# Reading a minibinder interface, mutation by mutation

The target is a DUF1877 domain-containing protein from Actinomycetes, or possibly one domain of it: MGMVLSFVRVTPKQLDQALEDPELAEELAEDEDAASCYLDKAWAGIQFLLDEAEVLVDIYEDGEALDEEATLFGWDPDQVAYAAEAFAEMPADKLAEFFDPKKMSEQEVYPQRHLWGADDRDYLVENYRQLAEFFKESTAKGAGLIRAFSF

The starting design is an 89-residue minibinder: GDDDDDDDDDRERFRQKFYEKQREFHKKFKELKPFLIKLADGELSDEEREQMKELVEEMLEYLEENEDYLYLVYAYYKAKLARILRKLD

The site is rich in acidic residues. It takes in a target loop bearing D58, Y60, E61 and E69, helical residues such as W43, D51 and Q107, the strand residue F73 and the terminal F151. The binder faces it with helix 1, helix 3 and the loop before helix 3.

All structures and changes in binding here are computed, not measured. Each design is made from the running best and compared with it.

## A75N/A79N

What happens when two alanines in binder helix 3 become asparagines? The predicted effect is positive, and this design becomes the running best.

A75 only rested against the target's E108, and A79 hardly reached its Q107. Now N75 hydrogen-bonds to E108, while N79 lies against Q107 and bonds to its backbone. Short amides seem to suit this polar edge, though the two share the credit.

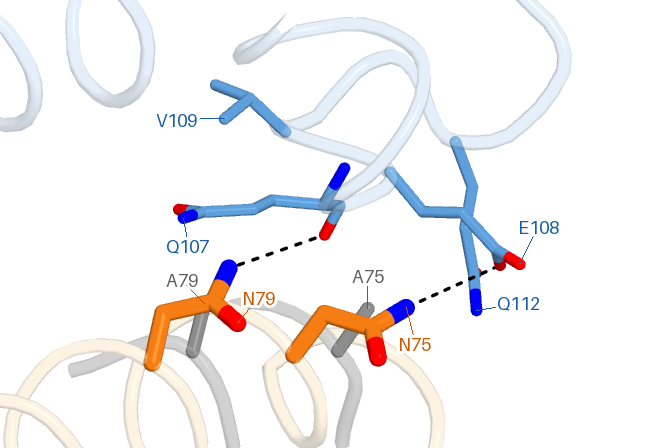
A75N/A79N beside target Q107 and E108, with old side chains in gray, new ones in orange and target residues in blue. Throughout, dashed lines are the polar contacts of just the one model drawn; the text counts only contacts that most of the models share.

## R23K/K80N

How does the binder fare with lysine at 23 in helix 1 and asparagine at 80 in helix 3? The predicted effect is negative, so neither is kept.

K23 preserves the arginine's hydrogen bond to the backbone of target E68, though it packs less. The larger change is at 80, where lysine formed salt bridges with target D51 and D58 and the short, neutral asparagine only grazes them. That lost charge pairing is the likelier cause.

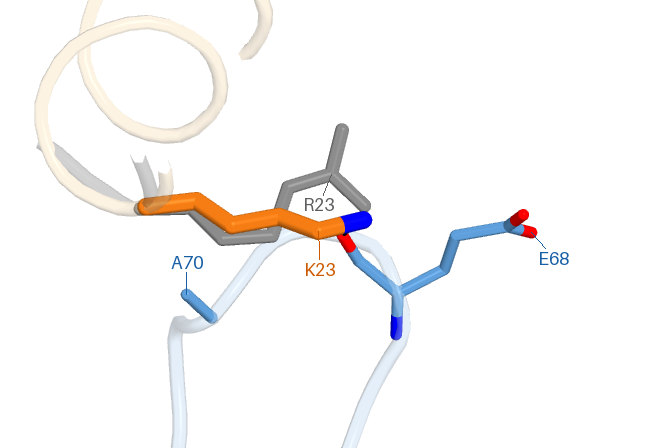
R23K near target E68 and A70.

## H26Q

Can glutamine stand in for this histidine in helix 1? The predicted effect is negative, and H26 stays.

The histidine hydrogen-bonds to both the side chain and backbone of target E61 and touches target F73. Glutamine retains only the F73 contact. Although it too can form hydrogen bonds, it apparently cannot place them as the compact ring does.

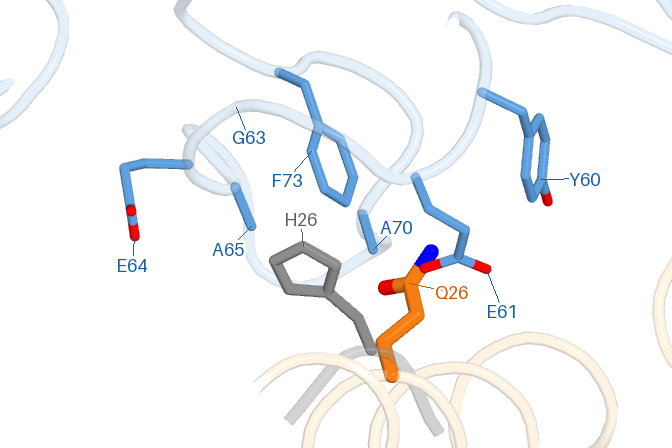
H26Q with target E61 and F73.

## F29E/K30A

What follows from putting glutamate and alanine at these neighbouring positions in helix 1? The pair has a negative predicted effect and is dropped.

F29 lay against target E61, and its replacement brings a negative charge up to that same acid. A30 gives up the lysine's salt bridge to target E64. Either change could hurt, since both worsen the charge match with this loop.

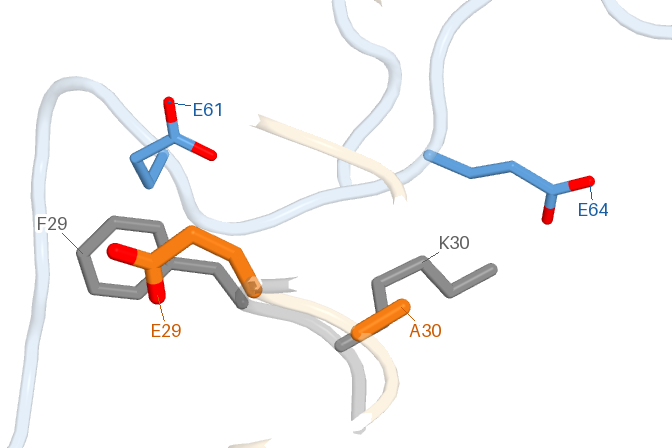
F29E/K30A facing target E61 and E64.

## R15Q/F25W

And if helix 1 takes glutamine at 15 and tryptophan at 25? The predicted effect is negative, leaving the running best unchanged.

R15 leaned on target F151 and hydrogen-bonded to its backbone, whereas Q15 finds no lasting partner. F25 had no stable contact, and the larger W25 merely brushes target E61. Losing the arginine's hold is a plausible cost, but the tryptophan may contribute.

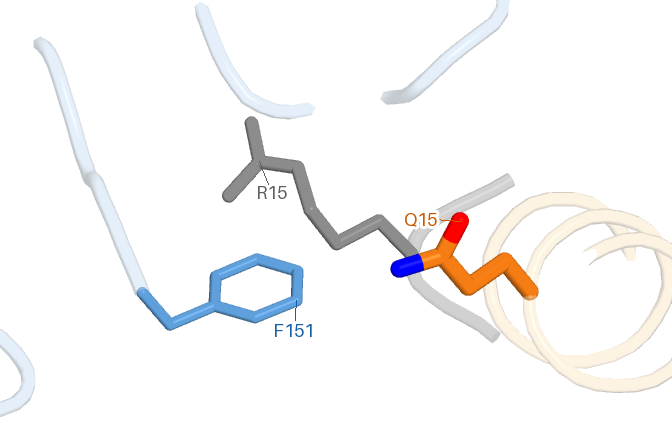
R15Q beside target F151.

## F25Y/Y76F

What comes of adding a hydroxyl at 25 in helix 1 and removing one at 76 in helix 3? Here the predicted effect is positive, and both mutations enter the running best.

Y25 settles against target E61, which F25 did not. F76 loses the tyrosine's hydrogen bond to target D58 but keeps its packing on W43, Q47 and Y60 and adds A44. Binder F29 and I37 also gain contacts, with target D58 and L56 respectively. A plain ring may suit the largely nonpolar surroundings of 76, although neither mutation is tested alone.

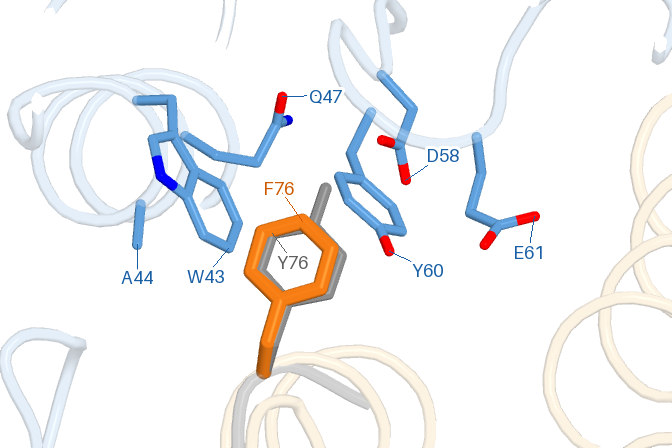
Y76F among target W43, A44, Q47, D58 and Y60.

## R15F/F29L

How do phenylalanine at 15 and leucine at 29 work out in helix 1? The predicted effect is strongly negative, and the design is discarded.

Before, R15 held target F151 and F29 covered target D58 and E61. Afterwards, the binder cannot be placed reliably on the target, so there are no new contacts to interpret. Phenylalanine cannot make the arginine's side-chain hydrogen bond and leucine lacks a flat ring, but which matters more is unknown.

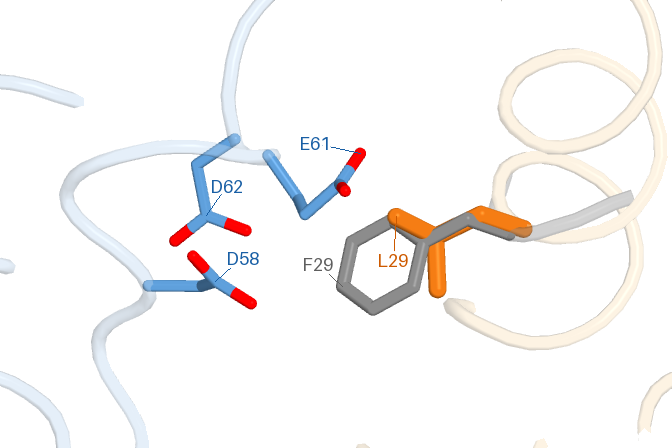
F29L near target D58 and E61.

## H26Y/Y77D

What if helix 1 gains a tyrosine at 26 while helix 3 trades one for aspartate at 77? The predicted effect is large and negative, so the running best stands.

Y26 bonds to the target backbone at G63 and A65 but loses the histidine's bonds to E61. Y77 had packed against target Y60 and E61 and hydrogen-bonded to the latter; D77 instead sets a like charge beside it. Replacing hydrogen bonds to E61 with repulsion probably explains much of the decline.

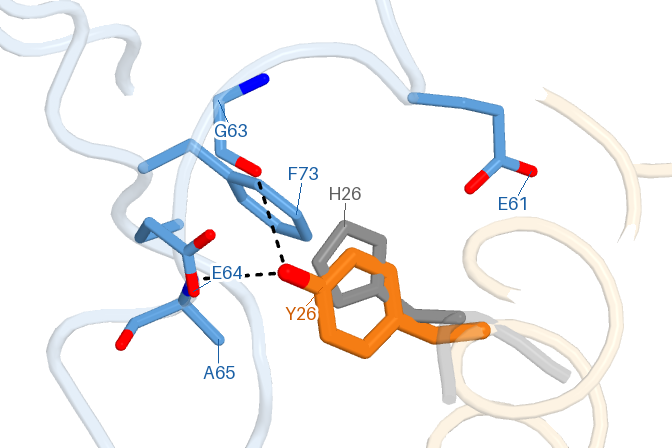
H26Y with target E61, G63, A65 and F73.

## F14L/F18V

Can smaller aliphatic residues replace two phenylalanines early in helix 1? The predicted effect is negative, and both rings are retained.

F18 nestled against target F149 and F151, while F14 just skimmed F151. Neither replacement stays in touch with the target, and binder Q22 loses its hold on target Y60. This aromatic patch appears to need side chains large enough to reach it.

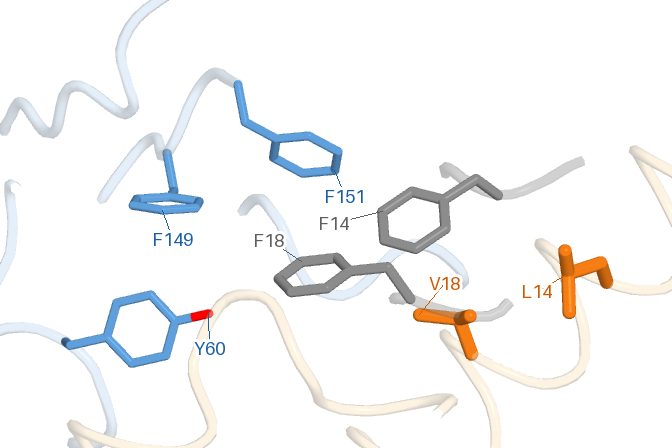
F14L/F18V near target F149 and F151.

## R23L/F76K

Where does leucine at 23 in helix 1, together with lysine at 76 in helix 3, take the design? Its predicted effect is negative, and it is set aside.

L23 exchanges hydrogen bonds to the backbone of target D67 and E68 for contact with A70. K76 gains a salt bridge to target D58 and still touches W43 and Y60, but leaves A44 and Q47. A new charge pair evidently need not bring a gain; the ring may fill this spot better, though L23 clouds the comparison.

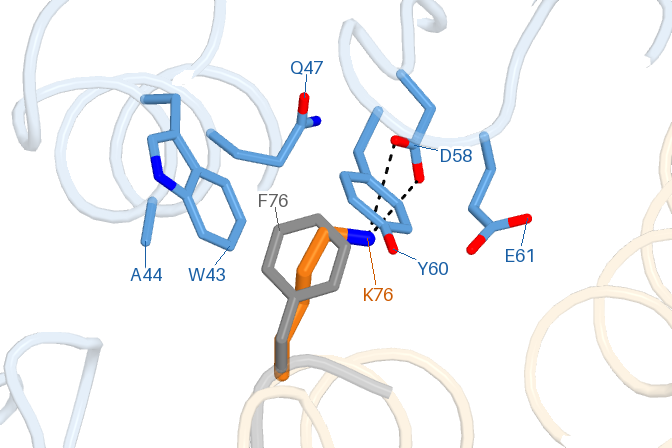
F76K among target W43, A44, Q47, D58 and Y60.

## Y77Q

What does glutamine do at 77 in helix 3? The predicted effect is about neutral, and the running best keeps its tyrosine.

The ring's contacts with target Y60 and E61 give way to a hydrogen bond with target D58. Meanwhile binder V73 moves against target Y60, and other contacts come and go. These exchanges may roughly cancel, suggesting that 77 need not be aromatic.

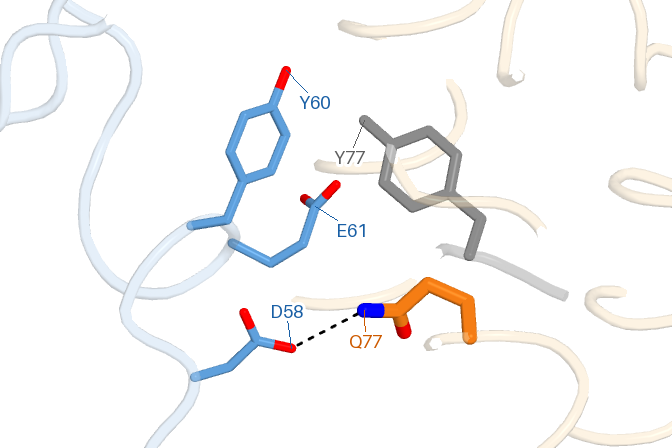
Y77Q with target D58, Y60 and E61.

## Y19A

What happens when this tyrosine in helix 1 shrinks to alanine? The predicted effect is strongly positive, making this design the running best.

Y19 pressed on target E69, T71 and F151, whereas A19 touches only E69. Elsewhere, binder H26 gains packing on target E61 and binder V73 on target Y60. The contacts alone do not explain so large a gain. Perhaps the bulky ring kept the helix from seating well.

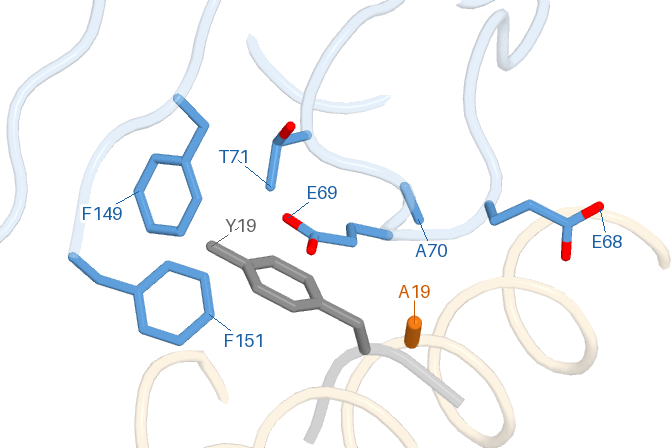
Y19A beside target E69, T71 and F151.

## E58K

Does reversing a charge in binder helix 2 matter? The predicted effect is negligible, and the mutation is not carried forward.

Neither glutamate nor lysine at this position has a lasting contact with the target. Even against an acidic partner, extra positive charge seems to offer little away from the interface.

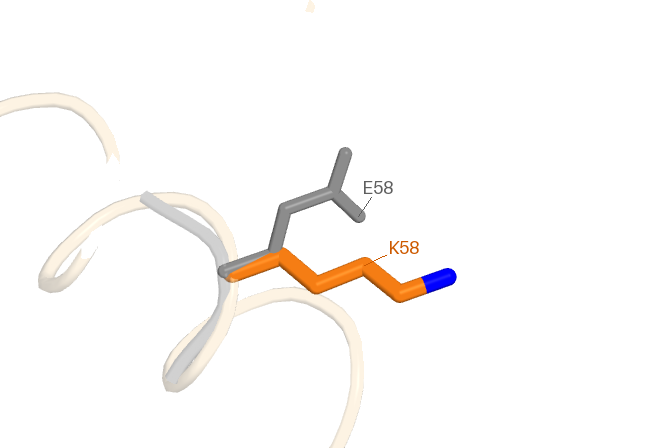
E58K, with no target residue close enough to be drawn.

## H26R/Y77V

How do arginine at 26 in helix 1 and valine at 77 in helix 3 compare? Their predicted effect is sharply negative, so both are rejected.

Despite its charge, R26 forms no salt bridge with target E61. It keeps the G63 backbone bond and F73 contact but loses the histidine's grip on E61, which V77 scarcely reaches either. As with H26Y/Y77D, both positions let go of this glutamate. The single mutations point to 26 as the more sensitive one.

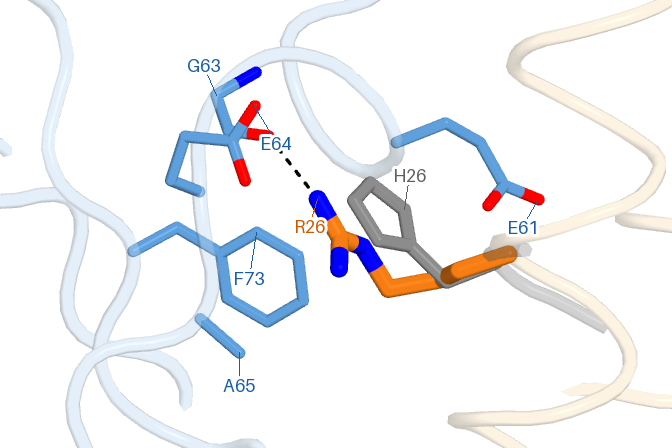
H26R near target E61, G63 and F73.

## R15Q/K33I

What results from glutamine at 15 and isoleucine at 33, toward opposite ends of helix 1? A large negative effect is predicted, and the running best is unchanged.

R15 was pairing with target E69 as well as holding F151, and K33 was pairing with target D62. Without them, no dependable binding arrangement emerges. An earlier design with R15Q still docked, so losing K33 may compound the damage, although the surrounding sequence also differs.

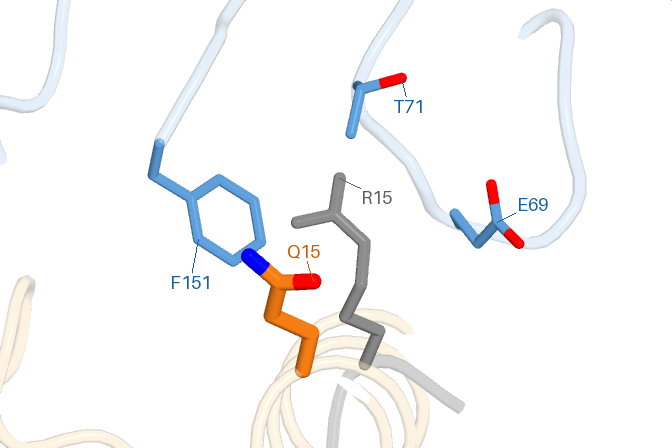
R15Q with target E69 and F151.

## R23M/L72E

What about methionine at 23 in helix 1 with glutamate at 72 in the binder's loop? The predicted effect is close to nil, and neither is adopted.

M23 swaps a hydrogen bond to the backbone of target D67 for packing on A65 and A70. E72 still touches target M3 but loses the leucine's contact with F151. Both positions may be tolerant, or a gain may mask a loss. Either way, arginine at 23 looks dispensable.

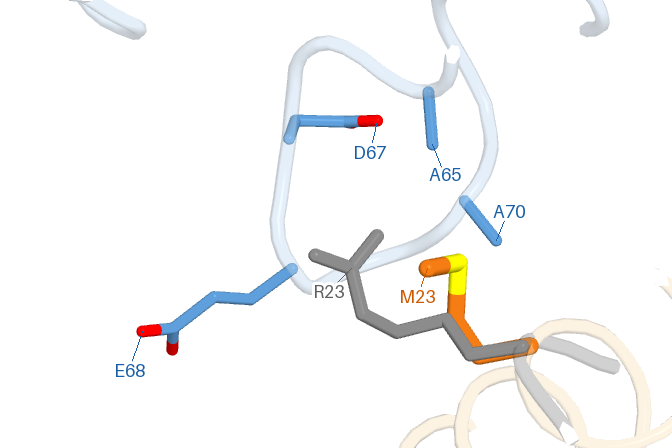
R23M near target A65, D67 and A70.

## Q22E

How much changes when this amide in helix 1 becomes an acid? The predicted effect is essentially neutral, and Q22 remains.

In the running best, Q22 only skirts target Y60, E61, A70 and F73. E22 places a like charge near E61, yet without an evident penalty. A loosely engaged side chain may have room to accommodate the repulsion.

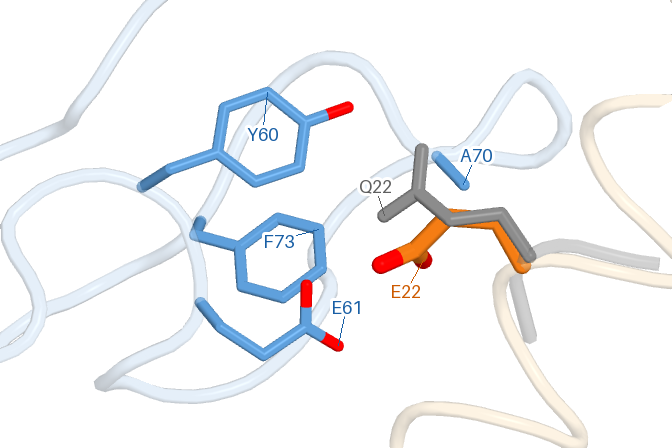
Q22E beside target Y60 and E61.

## F29K/R83K

What do lysines bring at 29 in helix 1 and 83 in helix 3? The predicted effect is strongly negative, and the pair is not kept.

K29 forms a salt bridge with target D58 but surrenders the ring's packing on D58 and E61. K83 keeps the bridge to target E52 and bonds to the D51 backbone, while losing the arginine's packing on both. Close surface contact may matter more here than another charge pair, though the blame cannot be divided.

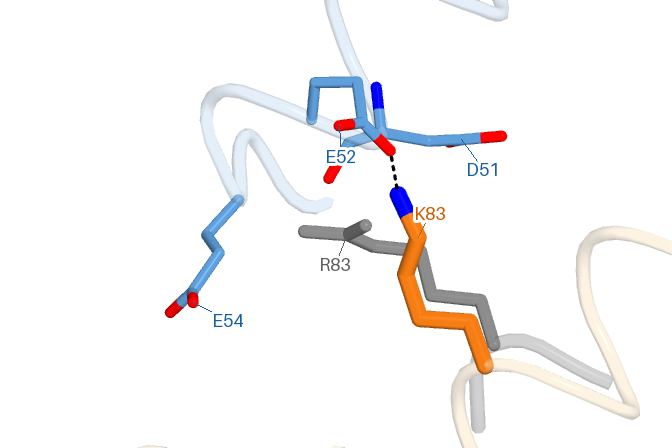
R83K with target D51 and E52.

## The final design

The best design overall carries Y19A/F25Y/A75N/Y76F/A79N. It has a confidently modelled interface and is predicted to bind far better than the start.

Its sequence is: GDDDDDDDDDRERFRQKFAEKQREYHKKFKELKPFLIKLADGELSDEEREQMKELVEEMLEYLEENEDYLYLVYNFYKNKLARILRKLD

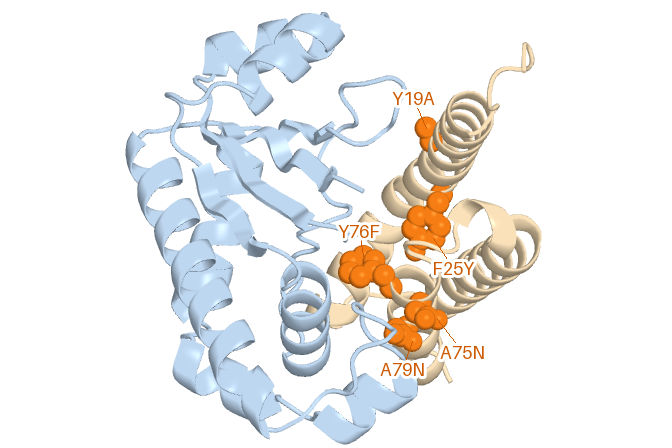
The whole final complex, with the target in pale blue, the binder in pale orange and side chains that differ from the start as orange spheres.

## What this target wants from a binder

The predictions favor close contact around target Y60 and E61. Binder H26 is the best-supported anchor, with Y25, F29 and Y77 packed nearby, although glutamine is tolerated at 77. They also favor a small residue at 19, where alanine gives a large predicted gain by itself.

Evidence from paired mutations is less certain. It favors phenylalanines at 14 and 18 by target F151, phenylalanine at 76 by target W43 and Y60, and asparagines at 75 and 79 for target E108 and Q107. Basic residues appear useful where they meet a target acid: R15 with E69, K30 with E64, K33 with D62, K80 with D51 and D58, and R83 with E52.

The predictions argue against bulk at 19, replacing H26, putting acids at 29 or 77, and trading the rings at 29 or 76 for lysine. Positions 22, 23, 58 and 72 appear to leave more freedom.